# Substitutions in a minibinder against a plastid lipid-associated protein/fibrillin domain

The binder covers a broad face of β-strands and their flanking loops on the target, a plastid lipid-associated protein/fibrillin conserved domain-containing protein. Aromatic and aliphatic side chains share this surface with polar and charged ones. The 64-residue minibinder meets it with three helices and a C-terminal loop. All structures and outcomes here are predictions, with no laboratory measurement behind them.

Target sequence: MKLLSISCVAVVVLALQGKTPLLTTDAFSFPPVDGLRSRAKTDLIEQVTSGSSNEKILNAVKNVERYSIFTNNGGATLKNPLLPGNWLMVWTTSDSIAGKSRPKLFRTQTPPEQFLDIENGRAVNAENILGVRNSVEAMLTPQTKNQVKVDFVEFAVGPIKYKPEPNTFKGELSVTYLDEEMRISRGDKGNAFILLKESTQRKEANRIWKEWRKSNSW

Starting binder, the first lead: MSPPLYKALTDLAEGIIDEGPDDVAALFAGGGDDVNRDEARDLIRRVLDSVLSSFFDVRLSEDD

Folding the sequences together gives this model.
Amino acid sequence: MKLLSISCVAVVVLALQGKTPLLTTDAFSFPPVDGLRSRAKTDLIEQVTSGSSNEKILNAVKNVERYSIFTNNGGATLKNPLLPGNWLMVWTTSDSIAGKSRPKLFRTQTPPEQFLDIENGRAVNAENILGVRNSVEAMLTPQTKNQVKVDFVEFAVGPIKYKPEPNTFKGELSVTYLDEEMRISRGDKGNAFILLKESTQRKEANRIWKEWRKSNSW
Amino acid sequence: MSPPLYKALTDLAEGIIDEGPDDVAALFAGGGDDVNRDEARDLIRRVLDSVLSSFFDVRLSEDD
């Protein structure tokens, strides 16, 4: 057993003290789930900013995802009123973002953004490179309580907008964790994404993105 | 990136260059008319890949 969660540690301590009658409905004698969730989120961010391997960070992501059922709306993240709005990426496994194939001056210096308009089934992904805003608009179709099908409808490279032939590019996105501050999303090819809510977390997102870039030498 | 996706993004980048102003590629190079078309296409393709892949896994629509 390599790591114990705060929840596991608390249970072991109480059992060794002879105080647990085997986890009754009186859960008030255990640390609050919100405290354990907050520690898992803090550990995840520490792994990202310290430059841990993708494997270690993905394990920390799974740790946070376990708490999804204890957040607002449980695992039904697409109906959660916290989902709409602008989100700032702070970490990903995606080589298109984190890869070093771009010339250094064209690597994104600030967090990529995703605006979600869930009511109208649309999203806009955007980034800034050397003062040039690039974006794509997508239409979202719910597939499950936490997954959308994505159809890309318009690209913008600076002032130039271009509509691809309809039904050319598609994707999928699962929202596997969501709270007031943080979102975790997964693609169907195994990529993972950690995002922070822009309205309340802009400074923290900028800090994490900068530290992750620095730790990954990109 | 799969070879079919790479080609699709390259073709999209070509379309953007063809539809845009003469200096669209210079936006990424920081000035002038010195940037050649192949470099501009490659940079635009990389940007398109980034905005497509930022929050979604992307694939071509293939119903076969």

## Step 1: leucine 12 to arginine

Binder Leu12, in helix 1, rests against target Phe155, Tyr162 and Phe169. With arginine there, the modelled interaction gets weaker, and leucine stays. The variant cannot be placed reliably on the target, but a charged group probably suits this aromatic cluster poorly.

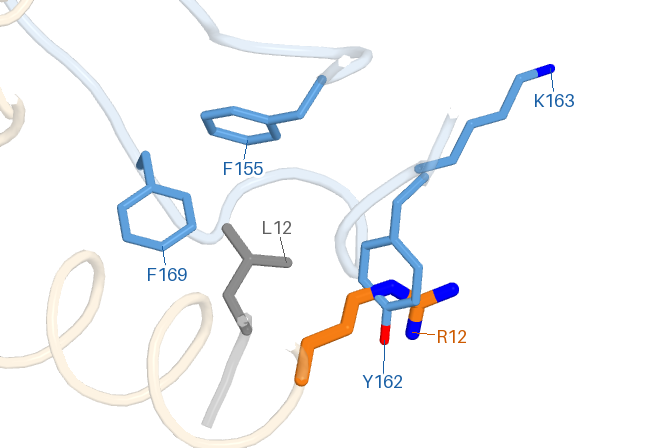
Leucine 12 (gray) to arginine (orange), laid onto the earlier design's pose, with target Phe155, Tyr162 and Phe169 in blue. Here and below, any dashes link polar atoms that lie close in one sampled model; a bond that most other predictions lack is treated as absent in the text.

## Step 2: phenylalanine 55 to asparagine

In the binder's C-terminal loop, Phe55 touches target Met89, Pro112, Glu113, Gln114, Asn125 and Leu195. Asparagine scores far above it, and this variant becomes the current lead. Asn55 keeps only target Gln114 and Leu195, while binder Glu19 and Asp23 gain contact with target Ile160. A small amide may fit this partly polar site better than a bulky ring.

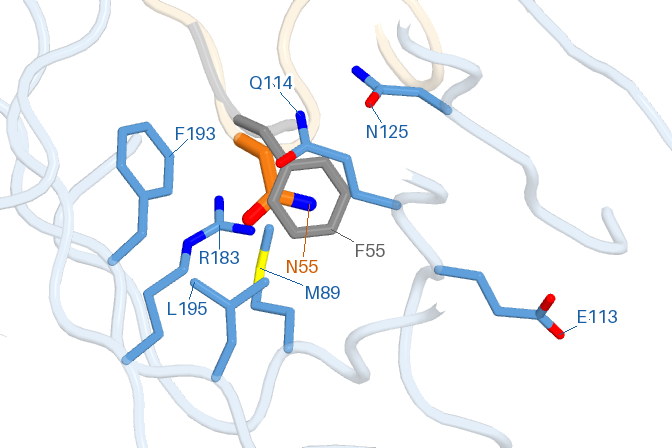
Phenylalanine 55 to asparagine, with target Met89, Gln114, Asn125 and Leu195.

## Step 3: aspartate 57 to glutamate

Binder Asp57, in the same loop, hydrogen-bonds to the target backbone from Asp188 to Asn191 and to the Asn191 side chain. Glutamate is predicted to be strongly deleterious and is dropped. No dependable complex emerges. Since the charge is unchanged, the extra methylene likely pushes the carboxylate out of register with the target loop.

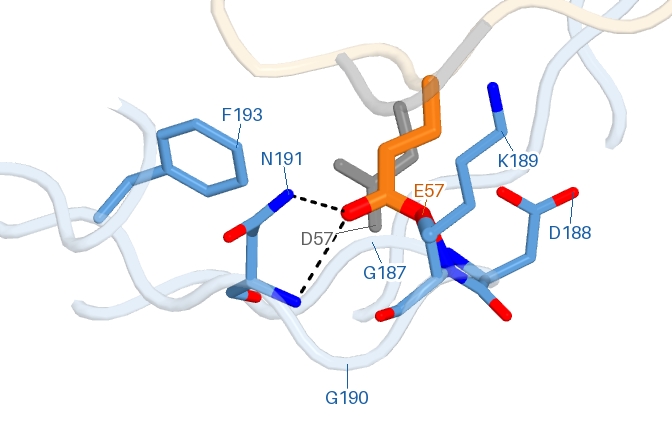
Aspartate 57 to glutamate, beside target Gly187 through Asn191.

## Step 4: serine 61 to glutamine

Near the binder's C-terminus, Ser61 hydrogen-bonds to the backbone of target Asn167 and Thr168 and touches Lys170. Glutamine is predicted to be neutral, so serine remains. The bond to target Asn167 goes, but the main-chain pairing with Thr168 survives and may be what matters.

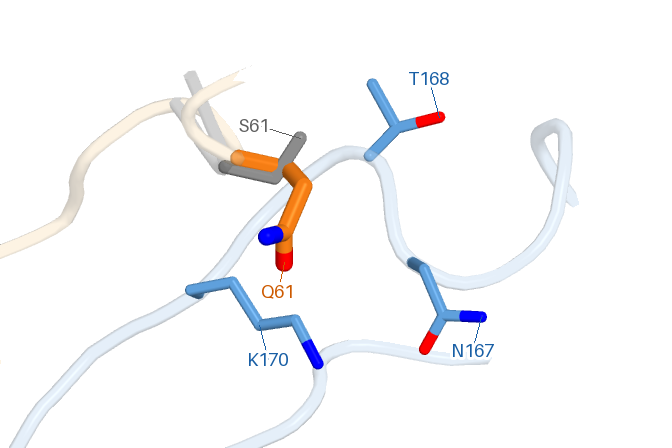
Serine 61 to glutamine, with target Asn167, Thr168 and Lys170.

## Step 5: glycine 20 to histidine, aspartate 33 to leucine, arginine 46 to isoleucine

In the binder's loops, Gly20 grazes target Ile160 and Asp33 has no lasting partner. Arg46, in binder helix 3, lies against target Pro103 and Phe106. The triple variant outperforms the current lead in silico and replaces it.

His20 now meets target Ile160, Leu33 reaches target Leu105, Phe106 and Leu130, and Ile46 touches target Arg102. Better coverage of hydrophobic surface is a plausible cause, though no single substitution can be credited.

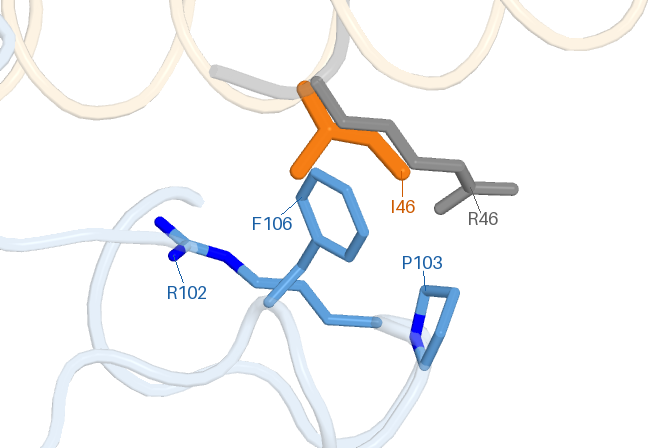
Arginine 46 to isoleucine, with target Arg102, Pro103 and Phe106.

## Step 6: glycine 15 to alanine

Gly15 of binder helix 1 only brushes target Tyr162. Alanine scores level with the current lead and is not adopted. It reaches the tyrosine, but binder Leu12 loses target Pro164, so the small changes may cancel.

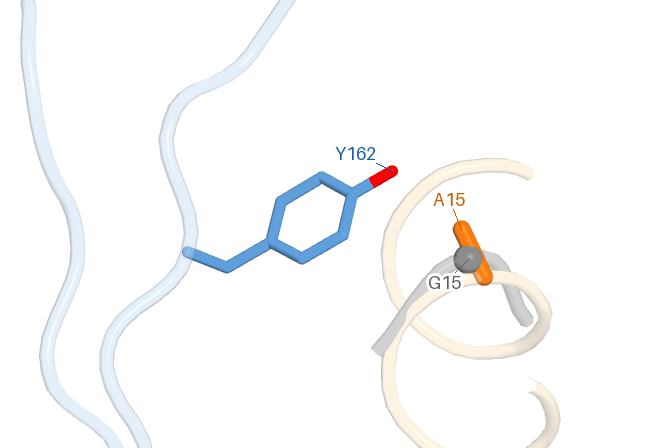
Glycine 15 to alanine, beside target Tyr162.

## Step 7: glycine 31 to valine

Binder Gly31, in helix 2, has marginal contact with target Leu130. Valine leaves the modelled interaction about the same, and glycine stays. Val31 settles against that leucine as binder Phe28 leaves it, which suggests one hydrophobic contact is traded for another.

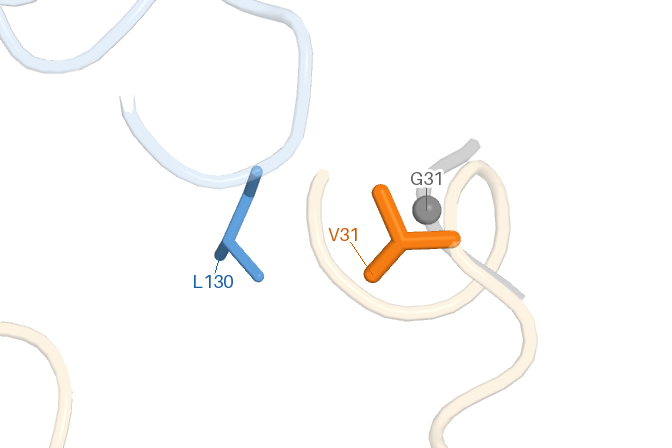
Glycine 31 to valine, beside target Leu130.

## Step 8: leucine 52 to alanine

Leu52, in binder helix 3, sits among target Phe152, Phe155 and Phe169. The modelled interaction gets stronger with alanine, which joins the current lead.

Ala52 still touches target Phe152 and Phe155. Binder Asn55 gains a hydrogen bond to target Ser185 and contact with Phe193, and binder Phe56 reaches target Gln114. Less bulk here may let the following loop seat more closely.

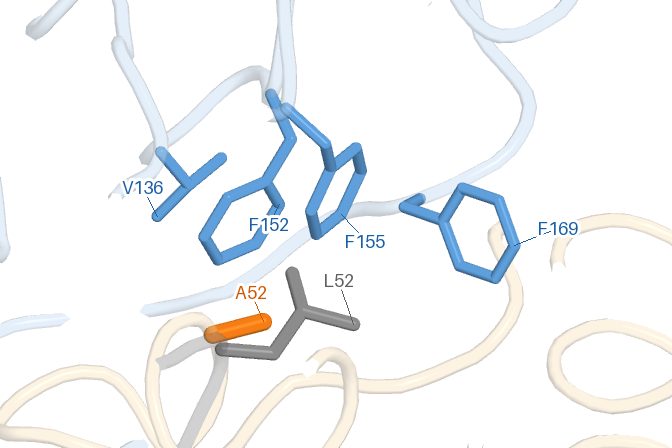
Leucine 52 to alanine, among target Val136, Phe152, Phe155 and Phe169.

## Step 9: histidine 20 to phenylalanine, isoleucine 44 to leucine, serine 61 to alanine

Binder His20 contacts target Ile160, Ile44 in binder helix 3 skims target Val157, and binder Ser61 bonds to target Asn167 and Thr168. Together the substitutions are predicted to be neutral, and none is kept. Phe20 retains target Ile160, Leu44 engages target Val157, and Ala61 preserves the main-chain pairing. The effects could be individually small or could offset one another.

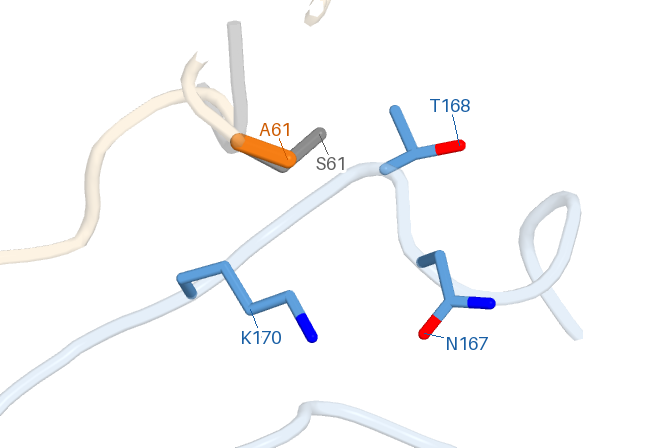
Serine 61 to alanine, with target Asn167, Thr168 and Lys170.

## Step 10: serine 61 to glutamate

Binder Ser61 lies against the positively charged target Lys170. Glutamate scores about the same and is set aside. It forms a salt bridge with the lysine but gives up the bond to target Asn167, perhaps an even exchange.

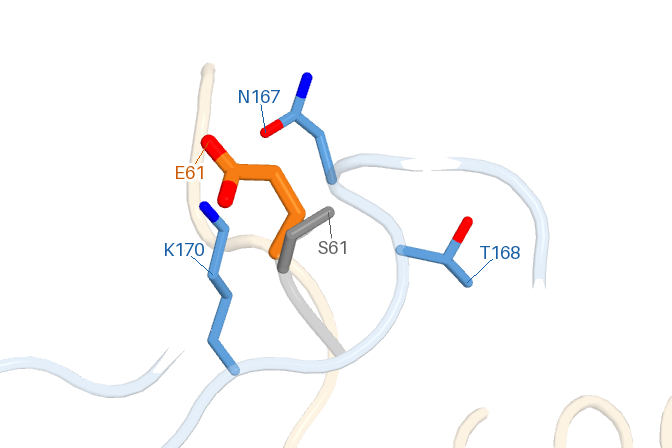
Serine 61 to glutamate, with target Asn167, Thr168 and Lys170.

## Step 11: leucine 43 to alanine

In binder helix 3, Leu43 leans on target Phe106. Trimming it to alanine makes little predicted difference, and the current lead stands. Ala43 still reaches the ring and binder Ile46 joins it there, possibly compensating for the lost bulk.

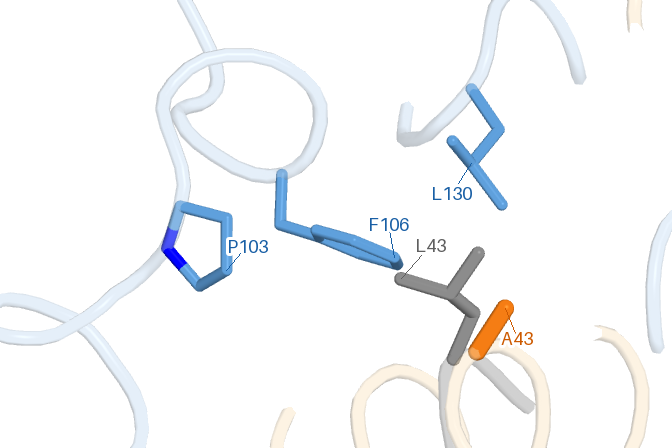
Leucine 43 to alanine, with target Pro103, Phe106 and Leu130.

## Step 12: aspartate 57 to asparagine

Binder Asp57 nests in the target loop from Gly187 to Asn191. Asparagine underperforms in silico and is rejected. It keeps only contact with target Gly187 and a hydrogen bond to Asp188. The amide has nearly the same size but replaces an acceptor oxygen with a donor, so the loop's backbone NH groups probably prefer a carboxylate.

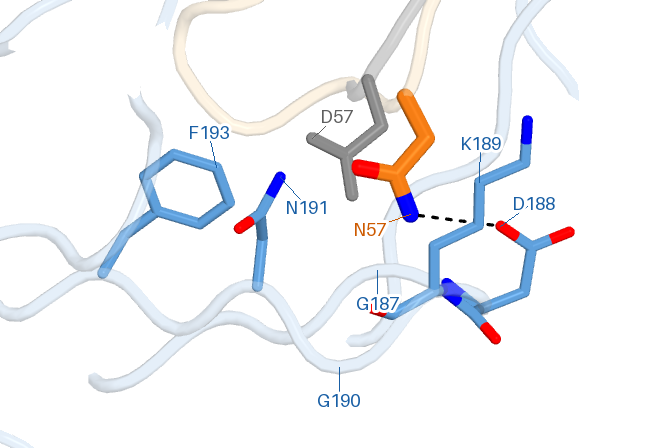
Aspartate 57 to asparagine, beside target Gly187 through Asn191.

## Step 13: glutamate 19 to glutamine

Binder Glu19, in helix 1, touches target Tyr162. The modelled interaction holds steady with glutamine, which is not carried forward. The same contact persists, suggesting that it does not depend on charge.

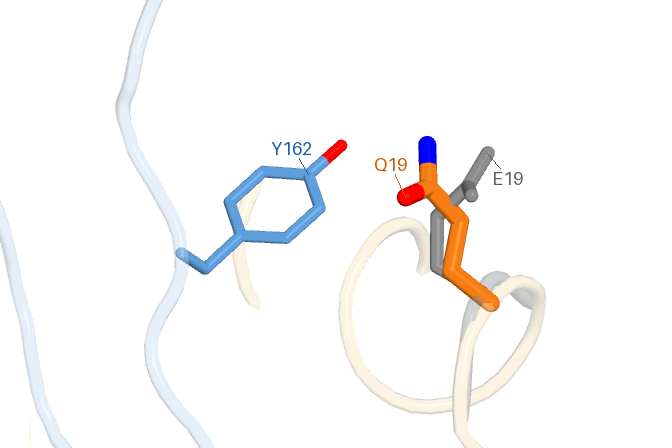
Glutamate 19 to glutamine, beside target Tyr162.

## Step 14: alanine 8 to glycine, aspartate 23 to threonine, isoleucine 44 to proline

Each binder helix takes one substitution: Ala8 contacts target Phe169, Asp23 contacts target Ile160, and Ile44 scarcely reaches target Val157. The variant scores far below the current lead and is discarded.

Gly8 nearly loses the phenylalanine, Thr23 keeps its partner, and Pro44 has no stable contact. Glycine and proline both tend to destabilize helices, which may add to the lost packing, but the contributions cannot be separated.

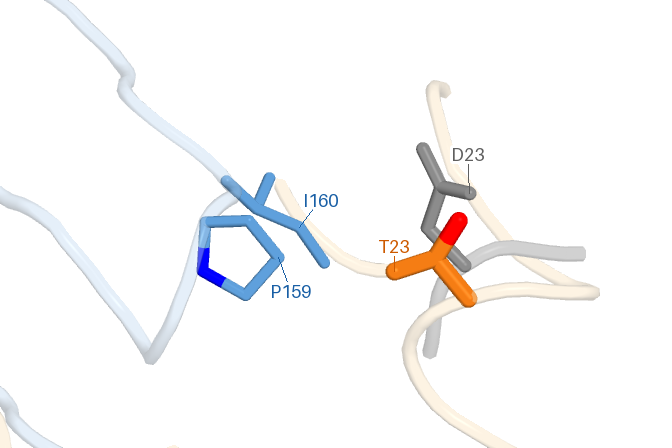
Aspartate 23 to threonine, with target Pro159 and Ile160.

## Step 15: alanine 8 to serine

Binder Ala8, resting on target Phe169, now changes alone. The modelled interaction gets much weaker, so alanine stays. Ser8 hardly meets the ring, and distant hydrogen bonds to target Ser96 and Asp188 disappear. A hydroxyl is likely a poor partner for this aromatic surface, although the contacts do not fully explain so large a loss.

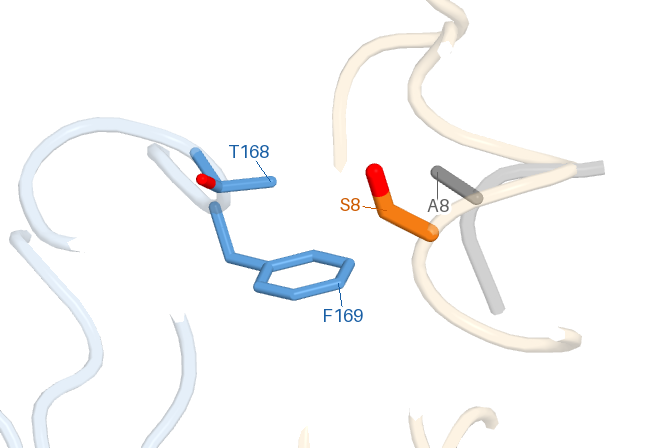
Alanine 8 to serine, with target Thr168 and Phe169.

## Step 16: leucine 12 to aspartate, alanine 52 to valine, serine 61 to asparagine

Binder Leu12 touches target Phe155, Tyr162, Pro164 and Phe169; binder Ala52 touches target Phe152 and Phe155; binder Ser61 bonds to target Asn167 and Thr168. The combination is predicted to be deleterious and is not kept.

Asp12 stays among the rings but loses target Pro164, Val52 adds target Val136, and Asn61 keeps serine's partners. Burying a charge at position 12 is a plausible cost, consistent with step 1, but renewed bulk at 52 could also contribute.

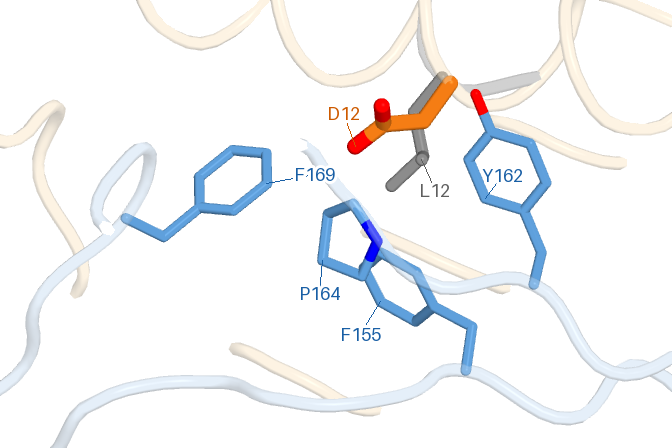
Leucine 12 to aspartate, among target Phe155, Tyr162, Pro164 and Phe169.

## Step 17: glutamate 19 to alanine

Binder Glu19 lies alongside target Tyr162. Alanine performs on a par with it in silico, leaving the current lead in place. Ala19 still touches the tyrosine, so the long acidic side chain appears dispensable.

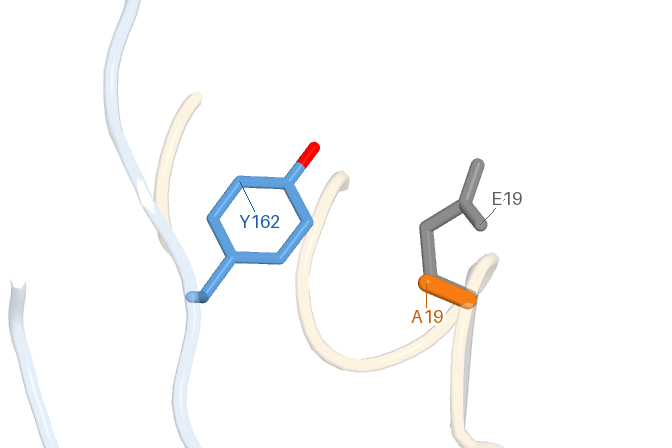
Glutamate 19 to alanine, beside target Tyr162.

## The final design and what the target wants

The best design is the lead from step 8, which scores far above the start and has a confidently predicted interface. It carries glycine 20 to histidine, aspartate 33 to leucine, arginine 46 to isoleucine, leucine 52 to alanine and phenylalanine 55 to asparagine.

Final binder: MSPPLYKALTDLAEGIIDEHPDDVAALFAGGGLDVNRDEARDLIRIVLDSVASSNFDVRLSEDD

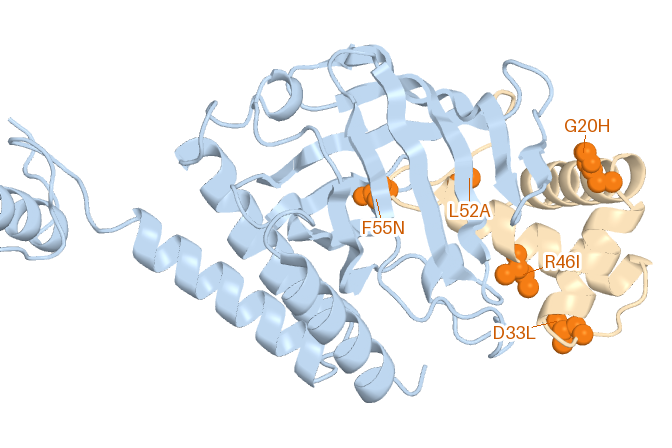
The final complex, with the target pale blue, the binder pale orange and side chains that differ from the start as orange spheres.

The predictions favor a nonpolar face on binder helix 1, with Ala8 against target Phe169 and Leu12 in the aromatic cluster. At binder position 57 they favor aspartate, whose length and charge both seem to matter. They also prefer a small alanine at 52 and a polar asparagine at 55 over the larger hydrophobic originals, and they favor binder His20, Leu33 and Ile46 as a group. Binder Val47, Val51 and Phe56 make broad modelled contact with the target's strands, though no substitution tests them.

Binder positions 15, 19, 31, 43 and 61 tolerate the replacements tried, without predicted gain. The predictions argue against a charge at 12, serine at 8, and glutamate or asparagine at 57. Less certainly, they also argue against introducing glycine or proline into the helices.